User: The target is a VRR-NUC domain containing protein from an uncultured Caudovirales phage, and the binder is an antibody Fv. Residues are numbered sequentially along each chain.
Target sequence: MNVKTFKKTYKKSVPKPKNAPESEANQQEIVIKYLRLAYPHALYCASAGGMRTSYLQAIKMKRTGYVKGFPDLFIYEPNQDYHGLAIEMKKEKKGVASPEQKSWQEQLRNRGYASYICKGSEEAIKVIDEYFNS
Starting binder, heavy chain (HC) and light chain (LC): VH: QVKLVESGGGVVQPGRSLRLSCEASGFRVLLHYLHWVRQAPGKGLEWVAVISEVDGDTYYADSVKGRFTISRDNSKNTVFMQMDSLRAEDTAVYYCHRAIESDDIVKYYWGQGTLVTVSS VL: DIQMTQSPSTLSASVGDRVTITCRASQFISNSLAWYQQKPGKAPKLLIYKASNLYSGVPSRFSGSGSETHFTLTISSLQPDDVATYYCQERYSYPLTFGQGTKVEIK

Computed backbone of the complex, before any changes:
Amino acid sequence: MNVKTFKKTYKKSVPKPKNAPESEANQQEIVIKYLRLAYPHALYCASAGGMRTSYLQAIKMKRTGYVKGFPDLFIYEPNQDYHGLAIEMKKEKKGVASPEQKSWQEQLRNRGYASYICKGSEEAIKVIDEYFNS
Amino acid sequence: QVKLVESGGGVVQPGRSLRLSCEASGFRVLLHYLHWVRQAPGKGLEWVAVISEVDGDTYYADSVKGRFTISRDNSKNTVFMQMDSLRAEDTAVYYCHRAIESDDIVKYYWGQGTLVTVSS
Amino acid sequence: DIQMTQSPSTLSASVGDRVTITCRASQFISNSLAWYQQKPGKAPKLLIYKASNLYSGVPSRFSGSGSETHFTLTISSLQPDDVATYYCQERYSYPLTFGQGTKVEIK
Repeated sequence: MNVKTFKKTYKKSVPKPKNAPESEANQQEIVIKYLRLAYPHALYCASAGGMRTSYLQAIKMKRTGYVKGFPDLFIYEPNQDYHGLAIEMKKEKKGVASPEQKSWQEQLRNRGYASYICKGSEEAIKVIDEYFNS
Repeated sequence: QVKLVESGGGVVQPGRSLRLSCEASGFRVLLHYLHWVRQAPGKGLEWVAVISEVDGDTYYADSVKGRFTISRDNSKNTVFMQMDSLRAEDTAVYYCHRAIESDDIVKYYWGQGTLVTVSS
Repeated sequence: DIQMTQSPSTLSASVGDRVTITCRASQFISNSLAWYQQKPGKAPKLLIYKASNLYSGVPSRFSGSGSETHFTLTISSLQPDDVATYYCQERYSYPLTFGQGTKVEIK
């Protein structure tokens, strides 16, 4: 499936209920499918920090270097203005960044990374496209 | 190359409206903070408004709040400023301005400016 | 809002002189201060960012210092090309306020 077909098929086959936005996990899966299709050579990794884990596994994550608020998706591809792209996924209309997420955004921007909060998969896909076209 | 081109200036009577445009090339307006800064003839610089990256949050100087609206059309790669209820004190050259400022990446860009004259 | 007060308003000096312009903030702004040079009919040009960092392509005779509320732009040896108006701007919080400007002239 090519990029144009993905965009047409996604918009036609995924209705947008007015009062029932997609979950963050569902939206991120759509973004990852798009990223793999449109930018197959881009180096990226998603964070597991927002996944439900046991109490003991959460402690182990912190001991092994996870820092609360780390972005949901990090794209390790530079453009003309930035060293890389961090995306924090939020639910459409009601997503609010936590203090930890805002702190990560500021610190990344200070270090020359692009860092955006994206409300929904459609916004994230647009940001990714604009980033690679910059 | 990064370029910012303002347009839409002119001569108008007090109480009328104008819409300024800032067309960008060499970067995408969605991904950056874009500012308007103005300078009245023979006077200093005054920051007017900003639209934020992606979120599109807006902030205004008190002197224009409620009268001016900054907006963005990503498909045209253009930032606008709708100026309503214009006053003589709004007479100025209006500059479009983009800045990136980090520890190791600093890039400041200005347009050439567009003149707005508000007079009877 | 943060008020930025520049002094002097006008400065006349000879070529080779050391020139100092000051800028004071009405509130704490950390080091979030920019200095600009503007010549008639032109957009401002950035000289100094974050109070003390020289912007790329700016001659080394320009320097900035200060923090918190008191800031200084220095031209170590004034040149004819430096005839311009100079502005400080705080970049700490919206609205991003400019000083009123300092016009530098050669005697």
Every structure and binding outcome discussed here is a computer prediction, not a laboratory measurement.
The first candidate carries HC Ser52Thr, in CDR-H2. Ser52 has no steady contact with the target. Would Ser52Thr make the binder better?

Advisor: Probably not; it is predicted to be about the same. Thr52 finds no steady target contact either, so the extra methyl group probably has nothing to act on. The parent sequence keeps Ser52.

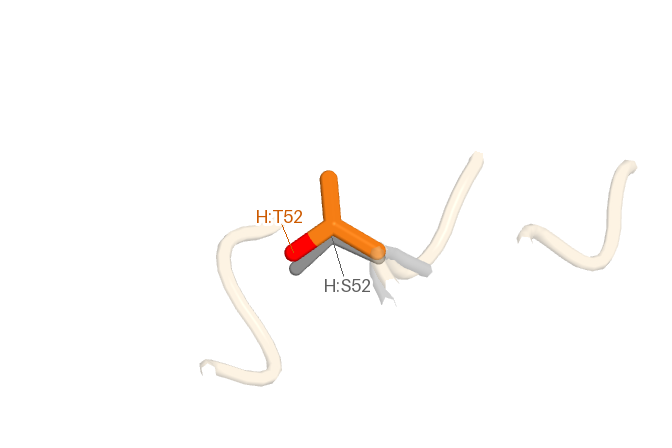
HC Ser52Thr, with the old side chain in gray and the new one in orange; no target residue, which would be blue, lies close enough to be drawn. The close-ups each come from a single predicted structure, whose polar contacts are dashed; some don't hold up in repeat predictions, and the text doesn't count them.

User: Next is HC Arg28Asn, in CDR-H1. Arg28 lies against target Glu130, on a helix, and forms a salt bridge with it. Should this mutation be avoided?

Advisor: Yes, predicted binding drops sharply, and the model no longer places the binder reliably, so there are no new contacts to read. A likely reason is charge: asparagine is neutral and cannot replace the salt bridge to Glu130. Arg28 stays.

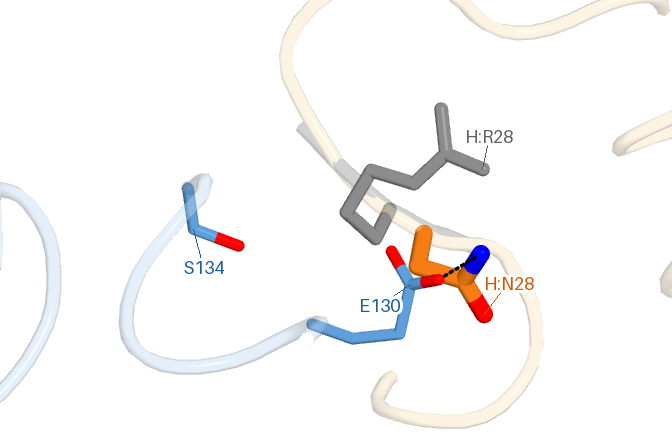
HC Arg28Asn, shown with target Glu130 and Ser134.

User: Now a pair: HC Phe27Ile in CDR-H1 and HC Ile105Val in CDR-H3. Phe27 only grazes target Gln80, while Ile105 sits against target His83 and Gly112. Determine whether predicted binding rises.

Advisor: No, it falls a long way, again without a trustworthy placement. Both new side chains are smaller, so lost filling of space is a plausible cause, but the pair can't show which mutation matters more. Neither is kept.

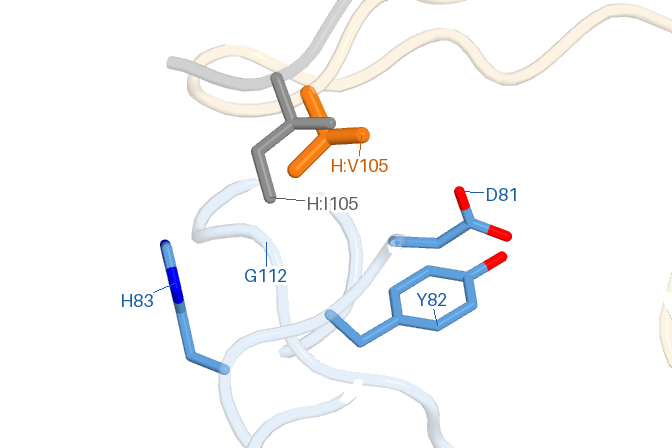
HC Ile105Val, shown with target Asp81, Tyr82, His83 and Gly112.

User: The next candidate has HC Ile100Tyr, in CDR-H3. Ile100 makes contact with target Asp81 and Tyr82, in a loop. Would tyrosine make the binder better?

Advisor: Probably, yes, and by a large predicted margin. Tyr100 still rests against Tyr82, and its side chain gains a hydrogen bond to the backbone of target Arg109. Tyrosine probably suits this spot because it pairs an aromatic ring with a polar hydroxyl, which isoleucine lacks. Tyr100 joins the parent sequence.

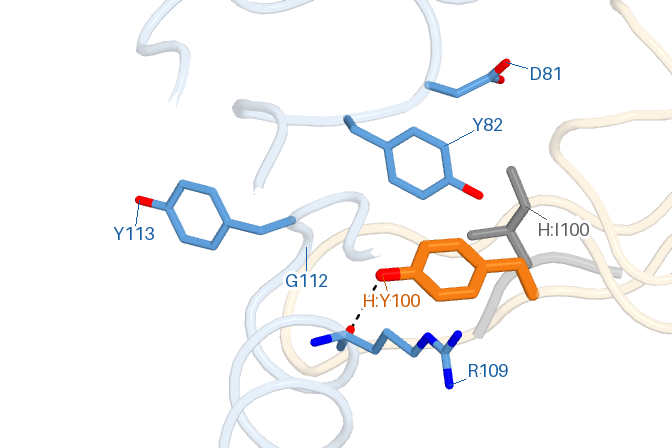
HC Ile100Tyr, shown with target Asp81, Tyr82, Arg109, Gly112 and Tyr113.

User: With Tyr100 in place, consider HC Asp104Gly, also in CDR-H3. Asp104 hydrogen-bonds to target His83. Should this be avoided?

Advisor: Yes, predicted binding drops severely, and no dependable placement emerges. Glycine has no side chain with which to remake the bond to His83, which may well be the cause. Asp104 remains.

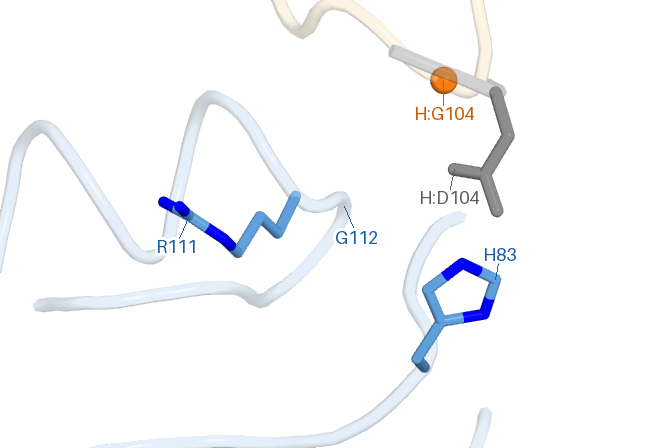
HC Asp104Gly, laid onto the parent's pose, with target His83, Arg111 and Gly112.

User: What about HC Arg98Lys, in CDR-H3? Arg98 forms a salt bridge with target Asp81. Determine whether predicted binding rises.

Advisor: No, it falls heavily, and the model can't settle on a placement. Lysine keeps the positive charge, so charge alone seems not to be enough here; arginine's larger, differently shaped end group may matter. Arg98 stays.

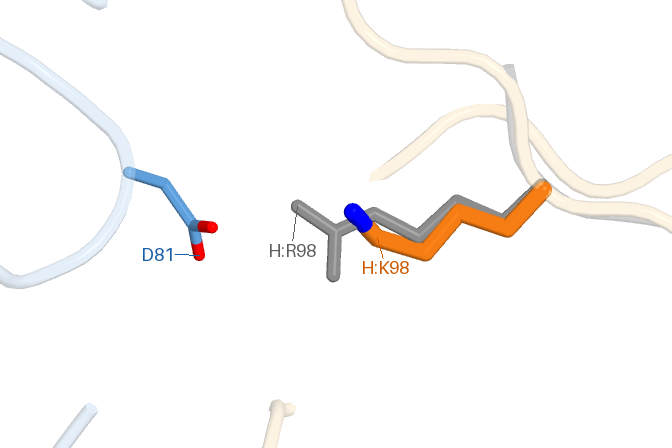
HC Arg98Lys, laid onto the parent's pose, with target Asp81.

User: Another pair: HC Val54Met in CDR-H2 and HC Ile105Leu in CDR-H3. Val54 touches target Tyr116, Glu123 and Val127; Ile105 touches Tyr82, His83 and Gly112. Would these make the binder better?

Advisor: Probably not; it looks far worse in the predictions. Met54 keeps all three contacts, but Leu105 loses Tyr82. Elsewhere, Tyr100 gains a hydrogen bond to the backbone of Gly112 and Ser102 reaches target Arg111, while Lys107 loses its salt bridge with Asp81. That lost charge pairing may contribute, though the two mutations can't be separated. The parent sequence is unchanged.

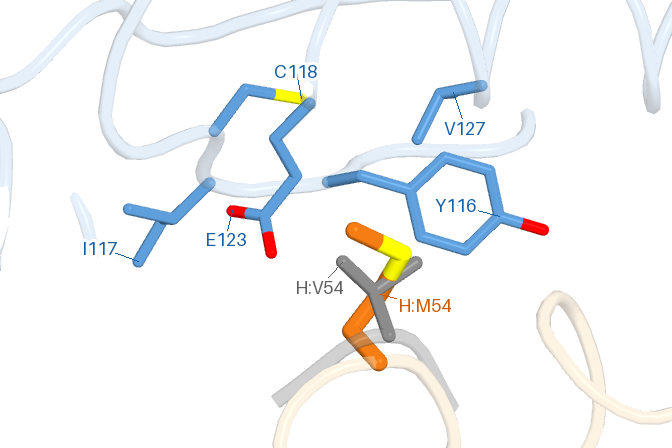
HC Val54Met, shown with target Tyr116, Ile117, Cys118, Glu123 and Val127.

User: Next come HC Arg28Lys in CDR-H1 and HC Asp103Arg in CDR-H3. Arg28 has its salt bridge with target Glu130, and Asp103 shares a backbone-to-backbone hydrogen bond with target Asn110. Should the pair be avoided?

Advisor: No, it is predicted to improve binding. Lys28 touches Glu130 and Asn133. Arg103 keeps the backbone bond and lies against Arg111, despite the like charges. Leu30 also reaches Val127, and Ser102 reaches Arg111. The wider contact may outweigh the repulsion, but neither mutation can claim the gain alone. Both enter the parent sequence.

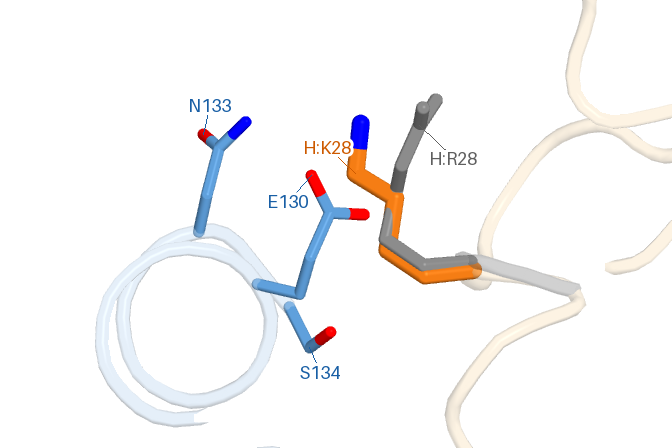
HC Arg28Lys, shown with target Glu130, Asn133 and Ser134.

User: On that new parent, take HC Glu101Lys, in CDR-H3. Glu101 has no steady target contact. Determine whether predicted binding rises.

Advisor: No, it falls steeply, and the binder docks in a different pose, where the backbone of Lys101 bonds to the backbone of target Ala25. Reversing the charge may disfavor the original arrangement, but the contacts don't show how. Glu101 stays.

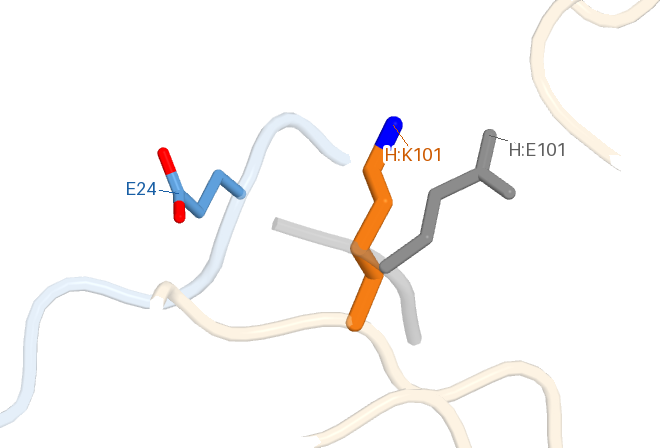
HC Glu101Lys, with the old binder laid onto the new pose and target Glu24 drawn.

User: Then HC Leu31Phe, in CDR-H1. Leu31 lies against target Tyr116, Val127, Glu130 and Tyr131, and its backbone hydrogen-bonds to Tyr116. Would phenylalanine make the binder better?

Advisor: Probably not; it looks much worse in the predictions. Phe31 touches the same four residues, but its backbone bond moves to Tyr82. Glu53 gains contact with Arg109, while Val54 loses Glu123 and Val127. The bulkier ring may fit only by displacing its neighbors. Leu31 is retained.

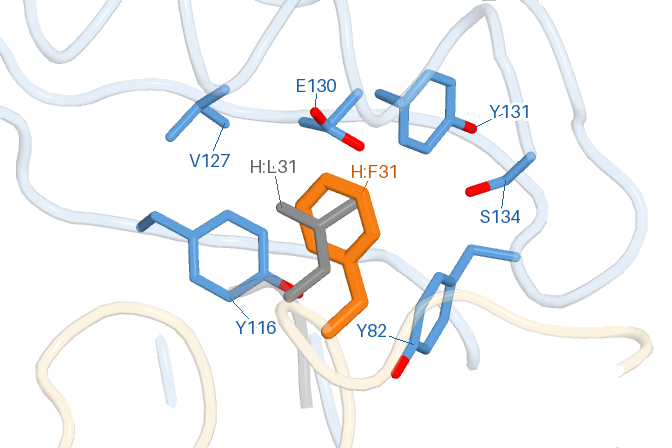
HC Leu31Phe, shown with target Tyr82, Tyr116, Val127, Glu130, Tyr131 and Ser134.

User: The next candidate pairs HC Lys28Arg in CDR-H1 with HC Asp104Val in CDR-H3. Lys28 touches target Glu130 and Asn133; Asp104 hydrogen-bonds to His83. Should these be avoided?

Advisor: Yes, predicted binding drops drastically, with no reliable placement. Valine's side chain cannot hydrogen-bond to His83, a plausible cause given that Asp104Gly also fared badly. How much Lys28Arg adds is unknown. The parent sequence stands.

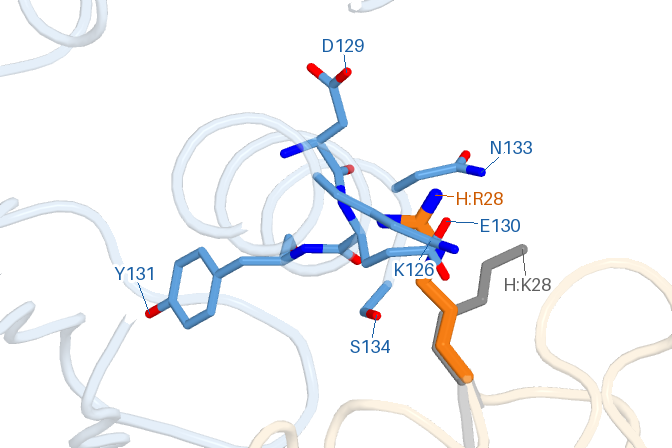
HC Lys28Arg, laid onto the parent's pose, with target Lys126, Asp129, Glu130, Tyr131, Asn133 and Ser134.

User: Now HC Glu53Asp and HC Asp55Ala, both in CDR-H2. Glu53 forms a salt bridge with target Arg109 and touches Tyr116; Asp55 has no steady contact. Determine whether predicted binding rises.

Advisor: Yes, it rises. Asp53 keeps both the salt bridge and the Tyr116 contact, as its retained negative charge would allow, and Ala55 still touches nothing steadily. These contacts don't explain the gain or show which mutation brings it. Both are carried forward.

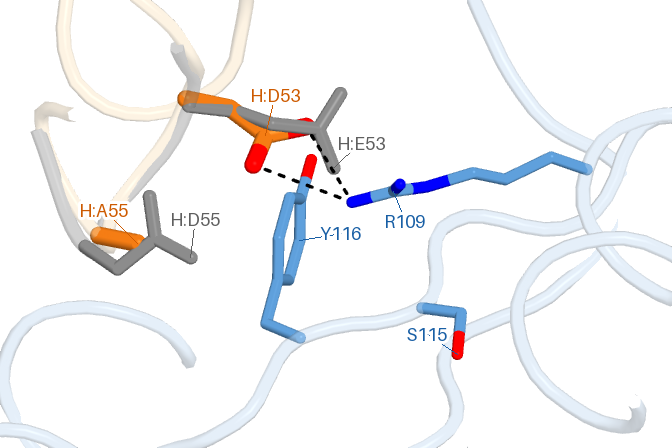
HC Glu53Asp and Asp55Ala, shown with target Arg109, Ser115 and Tyr116.

User: From there, consider HC Phe27Tyr in CDR-H1 with HC Arg98Gln in CDR-H3. Phe27 makes only marginal contact with target Gln80 and Asp81; Arg98 holds its salt bridge to Asp81. Would these make the binder better?

Advisor: Probably not; it looks far worse in the predictions. Tyr27 still just grazes Asp81, and Gln98 has no steady contact. Leu30 gains Glu130, but Tyr100 loses its bond to the Gly112 backbone, Ser102 loses Arg111 and Ile105 loses Tyr82. Neutral glutamine cannot form the salt bridge, a likely factor, though Phe27Tyr may contribute. Neither is kept.

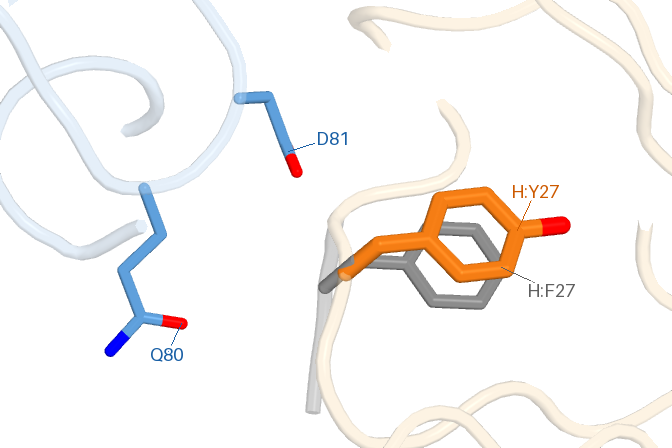
HC Phe27Tyr, shown with target Gln80 and Asp81.

User: Next, HC Lys28Ser and HC Leu31Val, both in CDR-H1. Lys28 touches target Glu130 and Asn133. Leu31 touches Tyr116, Glu130 and Tyr131, with its backbone bonded to Tyr116. Should this pair be avoided?

Advisor: Yes, predicted binding drops, though less severely than for many other candidates. Ser28 hydrogen-bonds to Glu130 but loses Asn133; Val31 keeps the backbone bond and gains Val127 but loses Tyr131. HC Tyr33 newly bonds to Arg109, and LC Lys50 to Asn110. The shorter side chains may give up more than these gains return, with the blame unassigned. The parent sequence stays.

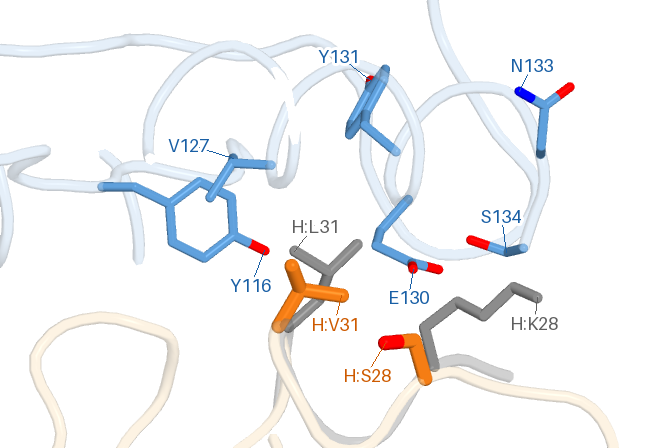
HC Leu31Val and Lys28Ser, shown with target Tyr116, Val127, Glu130, Tyr131, Asn133 and Ser134.

User: Another pair is HC Asp53His in CDR-H2 and HC Lys107Leu in CDR-H3. Asp53 has a salt bridge with target Arg109 and touches Tyr116. Lys107 has one with Asp81, and its side chain hydrogen-bonds to the Gln80 backbone. Determine whether predicted binding rises.

Advisor: No, it falls dramatically, and no placement can be trusted. Histidine lacks aspartate's negative charge and leucine lacks lysine's positive one, so lost charge pairing is the likely theme, without saying which loss counts more. Both original residues remain.

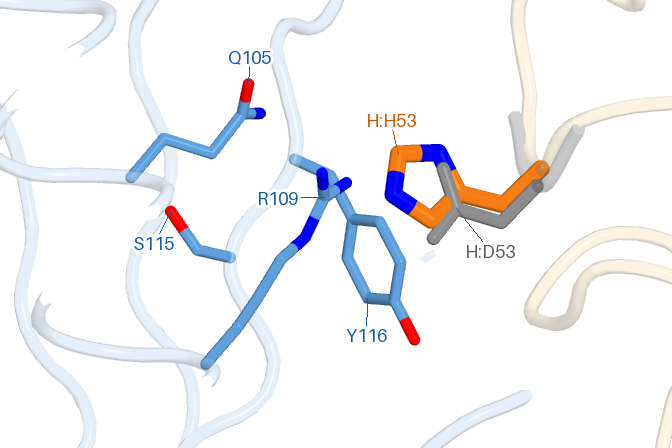
HC Asp53His, laid onto the parent's pose, with target Gln105, Arg109, Ser115 and Tyr116.

User: Then HC Ser102Thr and HC Ile105Gln, both in CDR-H3. Ser102 touches target Asn110 and Arg111; Ile105 touches Tyr82, His83 and Gly112. Would they make the binder better?

Advisor: Probably not; a much worse binder is predicted. Thr102 keeps only Asn110, and Gln105 merely grazes Asp81. Tyr100 swaps its bonds to the Arg109 and Gly112 backbones for one to Asp81's, and Asp104 loses His83. Arg103 gains a backbone bond to Asn110, and Leu30 gains Glu130. Polar glutamine may suit isoleucine's place poorly, but Ser102Thr may share the blame. Neither is adopted.

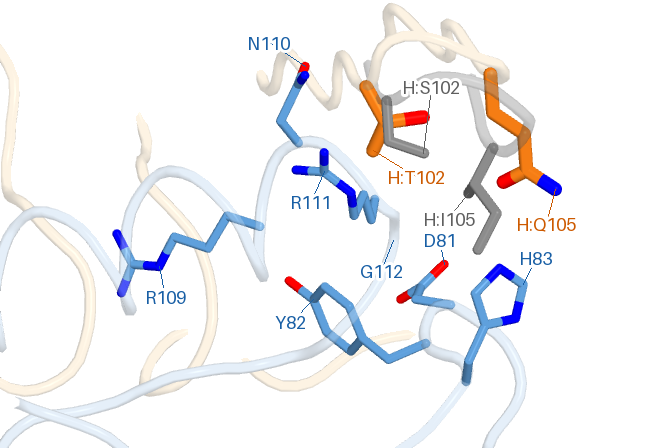
HC Ser102Thr and Ile105Gln, shown with target Asp81, Tyr82, His83, Arg109, Asn110, Arg111 and Gly112.

User: Which sequence is the best overall, and what does this target want from a binder?

Advisor: The best is the parent sequence that emerged from Glu53Asp and Asp55Ala. It also carries Arg28Lys, Ile100Tyr and Asp103Arg, all in HC, and is predicted to be far better than the start.
Best binder, HC and LC: VH: QVKLVESGGGVVQPGRSLRLSCEASGFKVLLHYLHWVRQAPGKGLEWVAVISDVAGDTYYADSVKGRFTISRDNSKNTVFMQMDSLRAEDTAVYYCHRAYESRDIVKYYWGQGTLVTVSS VL: DIQMTQSPSTLSASVGDRVTITCRASQFISNSLAWYQQKPGKAPKLLIYKASNLYSGVPSRFSGSGSETHFTLTISSLQPDDVATYYCQERYSYPLTFGQGTKVEIK

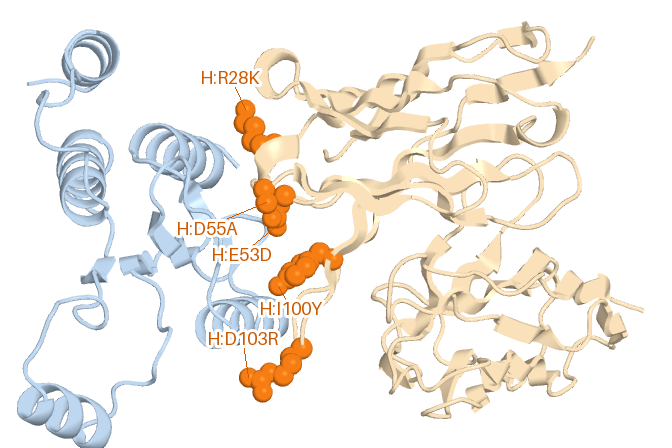
The whole final complex, with the target in pale blue, the binder in pale orange and the side chains that differ from the start as orange spheres.

The predictions favor a heavy chain that matches the target's charges. Near Asp81, keep arginine at 98, where lysine alone fails, and lysine at 107, whose loss was tested only in a pair. Facing Arg109, position 53 wants an acid: glutamate and aspartate both keep the salt bridge. Facing Glu130, position 28 favors a positive side chain; asparagine fails alone, while the choice between lysine and arginine is unsettled.

Position 100 wants tyrosine, the clearest single gain. Position 104 wants aspartate for His83; glycine fails alone. Leucine suits 31, where phenylalanine fails alone and valine did worse in a pair. Isoleucine looks best at 105, though valine, leucine and glutamine were tried only in pairs. Valine at 54 is likewise a tentative choice over methionine.

Avoid lysine at 101, even though Glu101 touches nothing steadily. Position 52 tolerates threonine. Arginine at 103 and alanine at 55 came with other mutations, so their own value remains open.